Engineer: A tryptophan in one of the target's loops meets both chains of our starting antibody Fv. The target is a RusA family crossover junction endodeoxyribonuclease from Allobaculum, possibly just one domain of it.

The target sequence: MSEKTVIWIPGEPARVTHQSGTRHLRTGRSYKTKALKDWEATLKAALLPYRLEKPLEGPVSLTVTFGYQAKKKSNLWKWKTTRPDTDNMIKTVKDVMTRMGFWKDDAQIVVERCSKFWSKDPGIGIVVEPLEEDNGELIDDEEVER

The starting heavy and light chains: VH: QVQLVQSGAEVKKPGASVKVSCKASGYTISLFYLSWVRQAPGQGLEWMGVIYASGGTNYAQKLQGRVTMTTDTSTSTAYMELRSLRSDDTAVYYCARKIFFMLAVWGQGTTVTVSS VL: DIQMTQSPSSLSASVGDRVTITCRASEDVGIAFSWYQQKPGKAPKLLIYAISELLTGVPSRFSGSGSGTDFTLTISSLQPEDFATYYCQQGGELTTFGQGTKLEIK

Backbone model:
């Protein structure tokens, strides 16, 4: 198994998502709001030290954990059950990492975990792990007629 | 990928100080939140403290006044200095990368022996 | 200060056994609870975080459960490579480990 990459991005995650930060014009075009663009730029800057020399090829396991600053002590280290939704938050992270070349296509992400909780140390934890290729000597195109 | 590589074993006399280094390596990396944990021979894990990216620290009560944790961002290296050494400070000293509440990545450990 | 008490301190078991290790915190730690595995001469390794979340690459025979103050690590069918010492940990600002559970081959 290839070595995993562990990423820590300190600081309160933005609450803007692709869904909330994308406007749709009557022409059928769309654009990103300033808030979404700024968040993506922040993510890109934080991810630069982790940029790979070559995109990962083959299957990838991605884990992204969002920690938001707890405002009440009773919430500290409890699951965050309020917006934004995990699927919307992870989409922005995946989009930025795809554009930065961590992988060729986010379809390579075959296992995905996402969670959010109230933290004393707000930030984003990311684990990128290349998985073993399929043992797919039986998926060779030459053997389709078998 | 990020690795934590620690300095080599140390032999010290009681009353001396030791400074253990922990270098983050890999891509273009910088130090983040790091905890130090020690383990005396045959004993369990004892948390020593944490240093944040800001340089702020929080130390175990038992070690207040004897420990200093620092970072040098230009070399991606963290340091833990323990002063006024005693024989019961003999241990393996680990640095570990703190992510939220967990120690996700560990250095290989540095053996410090305190003997007269 | 939060104390973490593991039970048992040592355990002898055979390959294929189901093993359970417990940990009690002196106060509610929320989800800031993790399990570590340590083999002799090696650094500890994070095994489970947030009570029950297995790291990628950790075999599915490992599971974590519990809430608040009472937590359990279970190995459903012990393998030769699982003989190690296991530590629980509450990971707030003032981190505390349990005293460890040494799992030995019978």

How do they fit together?

Analyst: All the structures and binding outcomes here are computed, not measured. Numbering runs sequentially along each chain. That tryptophan is the target's W77, contacted by heavy-chain F101 and light-chain I31 and A32. Heavy-chain F100, in CDR-H3, lies against the target's strands at W8, T65, G67, F117, S119, G123 and I124. Heavy-chain K98 forms a salt bridge with target D121.

Engineer: What happens with heavy-chain F32I/F100L?

Analyst: The mutant scores far below the starting design. Originally, F32 in CDR-H1 rests on target W8, and F100 spans the strand surface. With both rings replaced, no reliable binding pose emerges. Smaller aliphatic side chains may cover this surface poorly, though their effects can't be separated here.

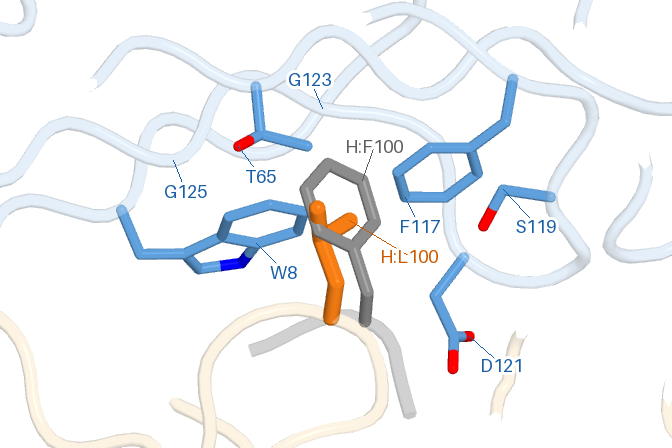
Heavy-chain F100L is shown near target W8, T65 and F117, with the old side chain gray, the new one orange and target residues blue. The close-ups each come from a single predicted structure, whose polar contacts are dashed; the text goes by what most predictions agree on, which may be fewer bonds.

Engineer: How about light-chain G30F/T56S?

Analyst: The predicted effect is neutral. In CDR-L1, F30 lies against target W77 and K78, which glycine only grazes. In CDR-L2, S56 keeps threonine's contacts with target S61 and E129 and adds hydrogen bonds to E129 and K4. However, light-chain D28 loses its salt bridge to K78, so gains and losses may cancel. The starting design stays.

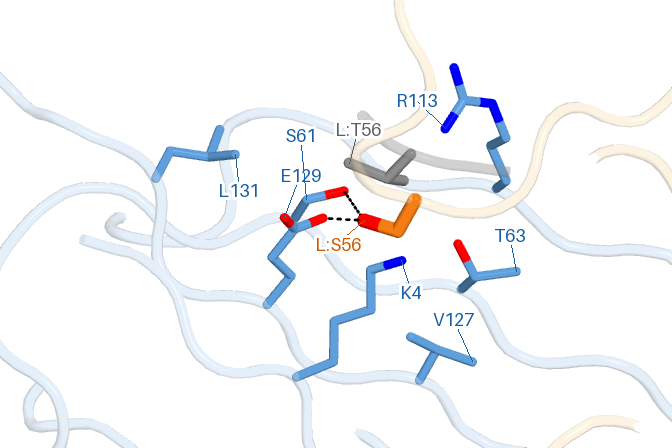
Light-chain T56S is shown with target K4, S61 and E129.

Engineer: And heavy-chain T28N alone?

Analyst: It scores above the starting design and becomes the best design so far. Neither residue at this CDR-H1 position contacts the target consistently. Elsewhere, heavy-chain L31 settles against target Y50 and heavy-chain R97 against V6, while some contacts with V6, D121 and K120 disappear. The benefit may be indirect, and the contacts don't clearly explain it.

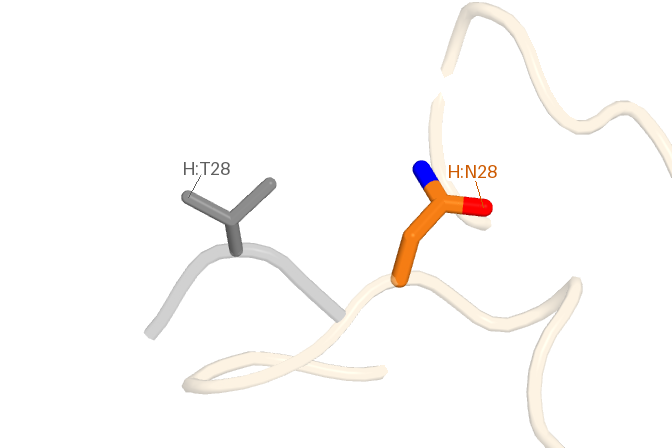
Heavy-chain T28N is shown with the old binder laid onto the new pose and no target residue close enough to draw.

Engineer: What does heavy-chain F100W with light-chain A32Y do?

Analyst: That mutant is expected to be a much weaker binder than the best design so far. F100 already fits against the target's strands, and A32 in CDR-L1 sits against target W77. Enlarging both leaves no trustworthy pose. Crowding is plausible, but it could arise at either position.

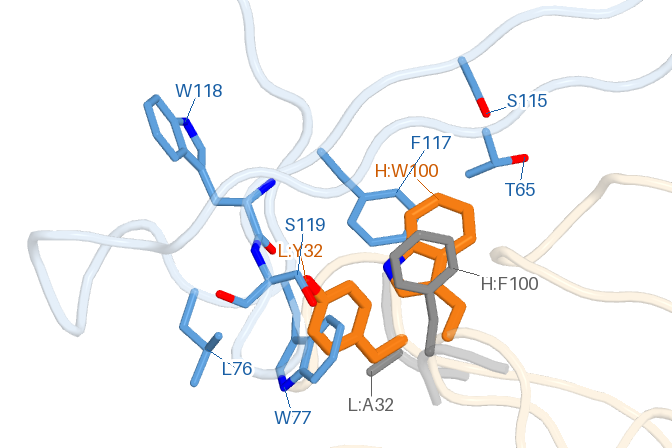
Heavy-chain F100W and light-chain A32Y are laid onto the earlier design's pose, near target T65, W77 and F117.

Engineer: And heavy-chain L31G/F100A?

Analyst: The predicted effect is strongly negative. L31 in CDR-H1 covers target P49 and Y50, whereas glycine only brushes W8 and P10. A100 still reaches W8 and F117 but gives up T65, G67, G123 and I124. Light-chain I31 also stops packing against W77. Both substitutions remove hydrophobic surface, which probably outweighs the contacts gained elsewhere.

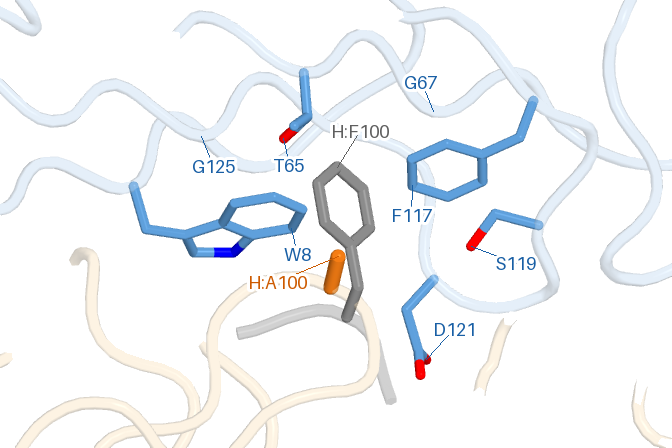
Heavy-chain F100A is shown among target W8, T65, G67 and F117.

Engineer: How does heavy-chain K98A with light-chain A50I fare?

Analyst: It scores below the best design so far. Alanine at this CDR-H3 position cannot keep lysine's salt bridge to target D121. In CDR-L2, I50 retains the contact with target W79 and adds F117, but heavy-chain F101 loses F117. The missing charge pair, competition for that ring, or both could be responsible.

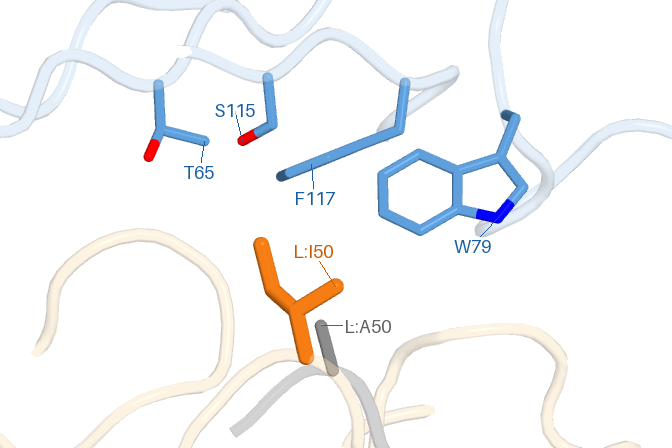
Light-chain A50I is shown beside target W79 and F117.

Engineer: What about heavy-chain Y33S with light-chain G30R?

Analyst: A weaker binder is expected. Serine loses the contacts that Y33, in CDR-H1, makes with target W8 and P10. R30 goes well beyond glycine's glancing contact, hydrogen bonding to the backbone of target K73, S74 and L76, but it brings a positive charge close to K78. Heavy-chain L31 also leaves target P49 and Y50. Repulsion and lost packing are both candidate causes.

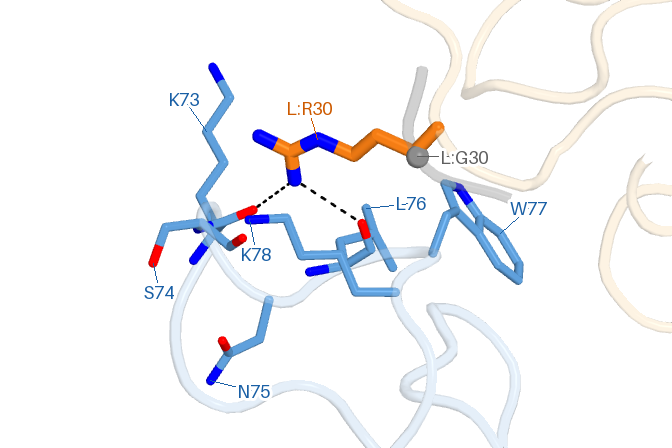
Light-chain G30R is shown with target K73, S74, L76, W77 and K78.

Engineer: And heavy-chain Y27W with light-chain E53V?

Analyst: This mutant falls below the best design so far. Y27 in CDR-H1 rests on target P49 and Y50, while the larger tryptophan hardly reaches Y50. In CDR-L2, valine lies against target R113, which glutamate only skims, but it removes a complementary charge. The salt bridge from heavy-chain K98 to D121 also disappears, so several changes could contribute.

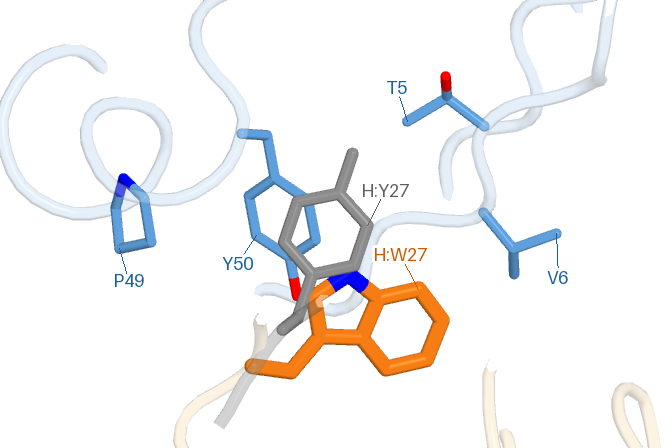
Heavy-chain Y27W is shown near target P49 and Y50.

Engineer: What comes of heavy-chain Y27N/L31K?

Analyst: The predicted effect is negative. Both original residues cover target P49 and Y50. N27 keeps contact with Y50 and hydrogen bonds to the P49 backbone, but K31 merely grazes W8. My inference is that this proline and tyrosine patch prefers hydrophobic cover to a polar and charged pair.

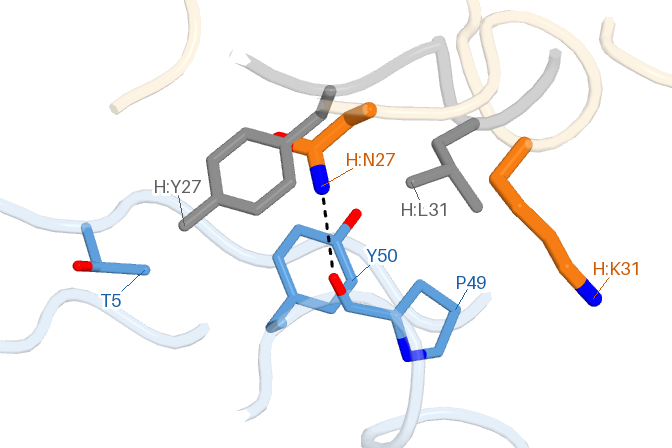
Heavy-chain Y27N/L31K is shown with target T5, P49 and Y50.

Engineer: How about heavy-chain A104Y with light-chain G92Y?

Analyst: The mutant is expected to be a stronger binder, and both substitutions are carried forward. A104 in CDR-H3 has no lasting contact, whereas tyrosine reaches target V127. In CDR-L3, G92 scarcely meets target W77, whereas Y92 lies against L76 and W77 and makes a backbone hydrogen bond to W77. Heavy-chain F100 gains W77 too. The rings probably bury unused hydrophobic surface, though the credit can't be divided.

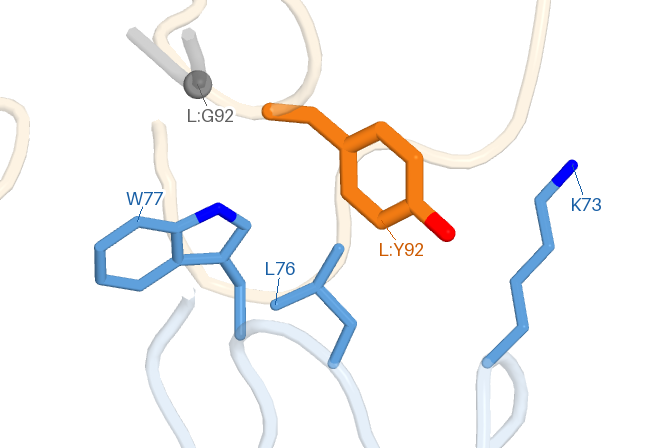
Light-chain G92Y is shown with target K73, L76 and W77.

Engineer: What does light-chain G30D/Y92L do?

Analyst: It scores far below the best design so far. L92 keeps the packing and hydrogen bond at target W77 but loses L76. Unlike glycine, D30 sits firmly against W77 and K78 and forms a salt bridge with K78, while light-chain D28 loses its own. That exchange may gain nothing, and leucine offers less surface than tyrosine, but the contacts don't fully explain so large a drop.

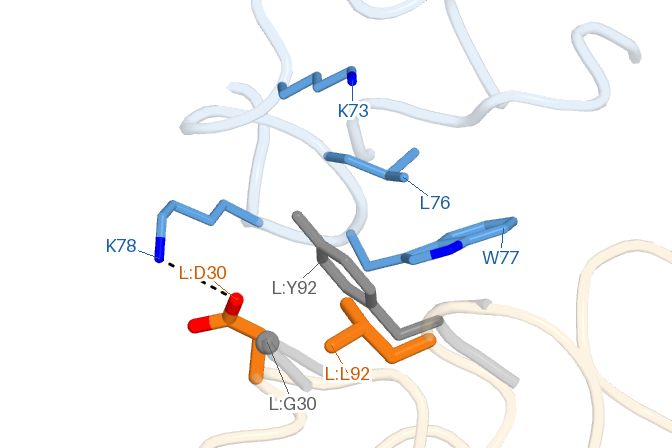
Light-chain G30D/Y92L is shown near target L76, W77 and K78.

Engineer: And heavy-chain Y33I alone?

Analyst: It scores about level, so Y33 stays. Tyrosine rests on target W8, which isoleucine only brushes. Light-chain T56 gains a hydrogen bond to target S61, and light-chain E93 loses its salt bridge to K120. The ring's contact seems to add little overall.

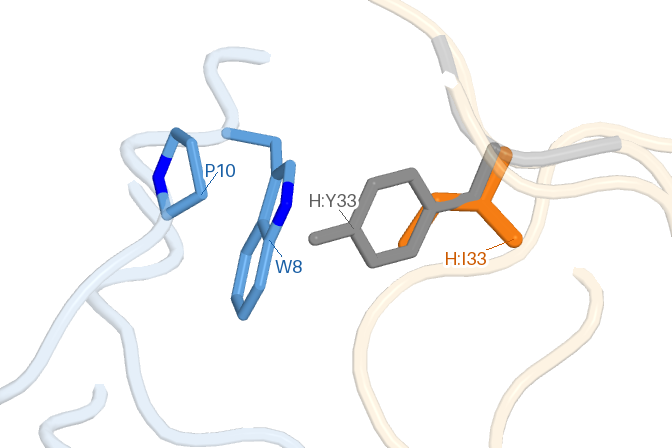
Heavy-chain Y33I is shown beside target W8 and P10.

Engineer: What about heavy-chain R97I with light-chain L55D?

Analyst: The predicted effect is positive, making this the best design so far. R97 in CDR-H3 hydrogen bonds to target Y50 and the V6 backbone, while isoleucine has no persistent contact. In CDR-L2, D55 forms a salt bridge with target K4, which leucine hardly meets. Heavy-chain Q1 and light-chain T56 gain hydrogen bonds to K4, and heavy-chain F32 gains Y50, although a few other contacts go. The network around K4 may drive the gain, but neither substitution is tested alone.

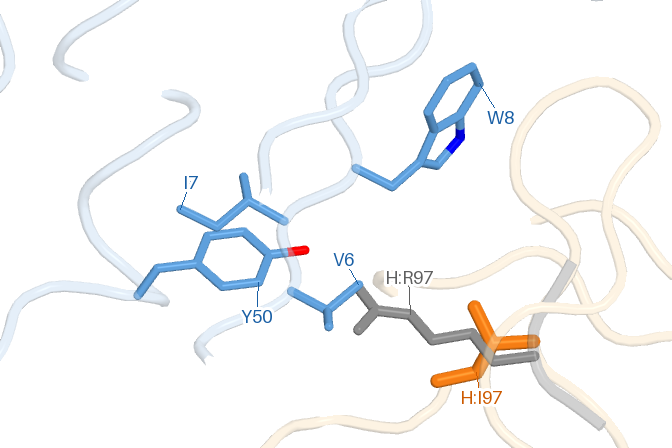
Heavy-chain R97I is shown with target V6, W8 and Y50.

Engineer: And light-chain V29I?

Analyst: Predicted binding is essentially unchanged, and valine stays. Both side chains at this CDR-L1 position only graze target W77, so the extra carbon apparently finds nothing useful to cover.

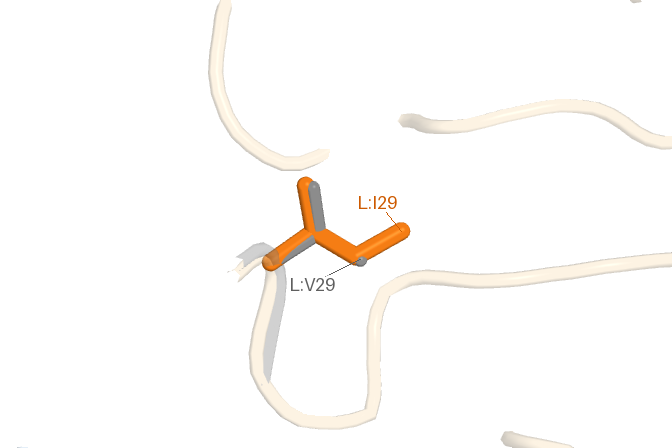
Light-chain V29I is shown with no target residue close enough to draw.

Engineer: How does heavy-chain F32L/Y104H fare?

Analyst: It is expected to be a weaker binder than the best design so far. F32 lies against target Y50, which leucine scarcely reaches. Y104 covers target V6 and V127, while the smaller, more polar histidine keeps only V6. Heavy-chain Q1 also loses its backbone hydrogen bond with K4. Reduced hydrophobic cover at either position could account for the decline.

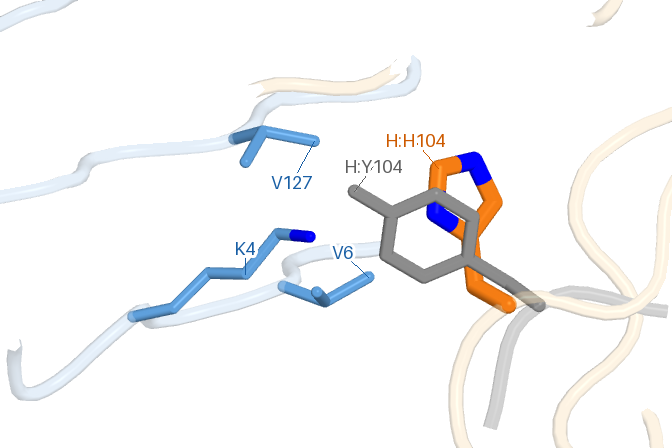
Heavy-chain Y104H is shown near target K4, V6 and V127.

Engineer: What about heavy-chain Y33S by itself?

Analyst: The predicted effect is negligible, so it isn't kept. Serine gives up tyrosine's contacts with target W8 and P10, but heavy-chain F32 picks up W8, perhaps compensating. This agrees with Y33I and hints that light-chain G30R caused the earlier paired loss, although the surrounding design has since changed.

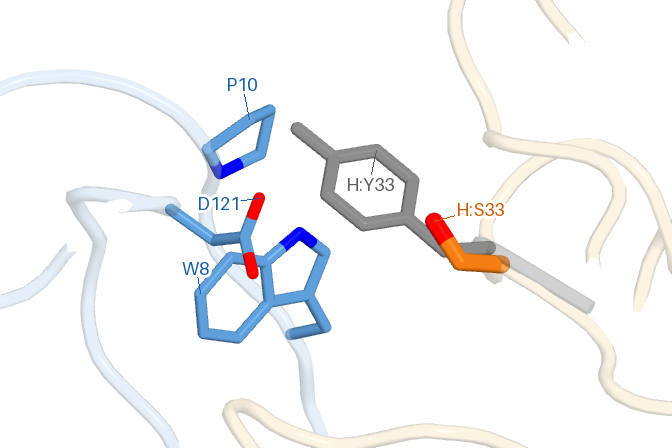
Heavy-chain Y33S is shown with target W8, P10 and D121.

Engineer: Which design is best overall?

Analyst: The one carrying heavy-chain T28N/R97I/A104Y and light-chain L55D/G92Y. It scores far above the starting design, and its interface is modeled with confidence.

Its sequences: VH: QVQLVQSGAEVKKPGASVKVSCKASGYNISLFYLSWVRQAPGQGLEWMGVIYASGGTNYAQKLQGRVTMTTDTSTSTAYMELRSLRSDDTAVYYCAIKIFFMLYVWGQGTTVTVSS VL: DIQMTQSPSSLSASVGDRVTITCRASEDVGIAFSWYQQKPGKAPKLLIYAISELDTGVPSRFSGSGSGTDFTLTISSLQPEDFATYYCQQGYELTTFGQGTKLEIK

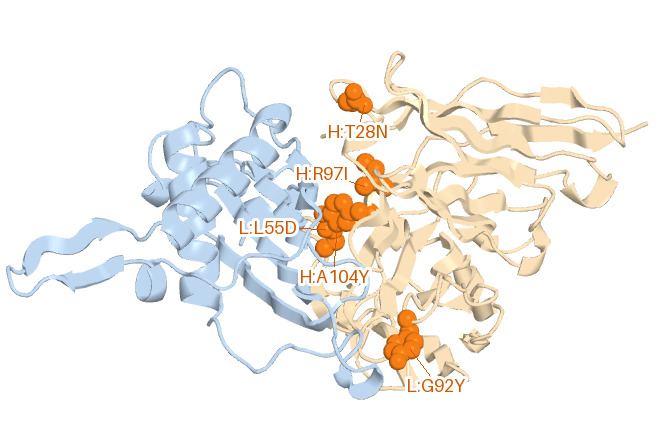
The whole final complex is shown with the target pale blue, the binder pale orange and side chains that differ from the start as orange spheres.

Engineer: So what does this target want from a binder?

Analyst: The predictions favor hydrophobic cover of the right size. Phenylalanine at heavy-chain 100 spans target W8, T65 and F117, and every mutant replacing it scores far lower, though each has a second substitution. Heavy-chain F101 and light-chain I31, A32 and Y92 surround target W77. Heavy-chain Y27, L31 and F32 cover the P49 and Y50 patch, and heavy-chain Y104 covers V6 and V127.

Around that core, the favored design matches charges: heavy-chain K98 with target D121, and light-chain D55, E53 and E93 with target K4, R113 and K120, respectively. Heavy-chain 33 tolerates smaller side chains, and light-chain 29 accepts valine or isoleucine.

Mostly on the evidence of paired substitutions, the predictions argue against resizing heavy-chain F100 or Y27, trading the rings at heavy-chain 32 and 104 or light-chain 92 for smaller residues, losing the D121 salt bridge, and placing either charge at light-chain 30.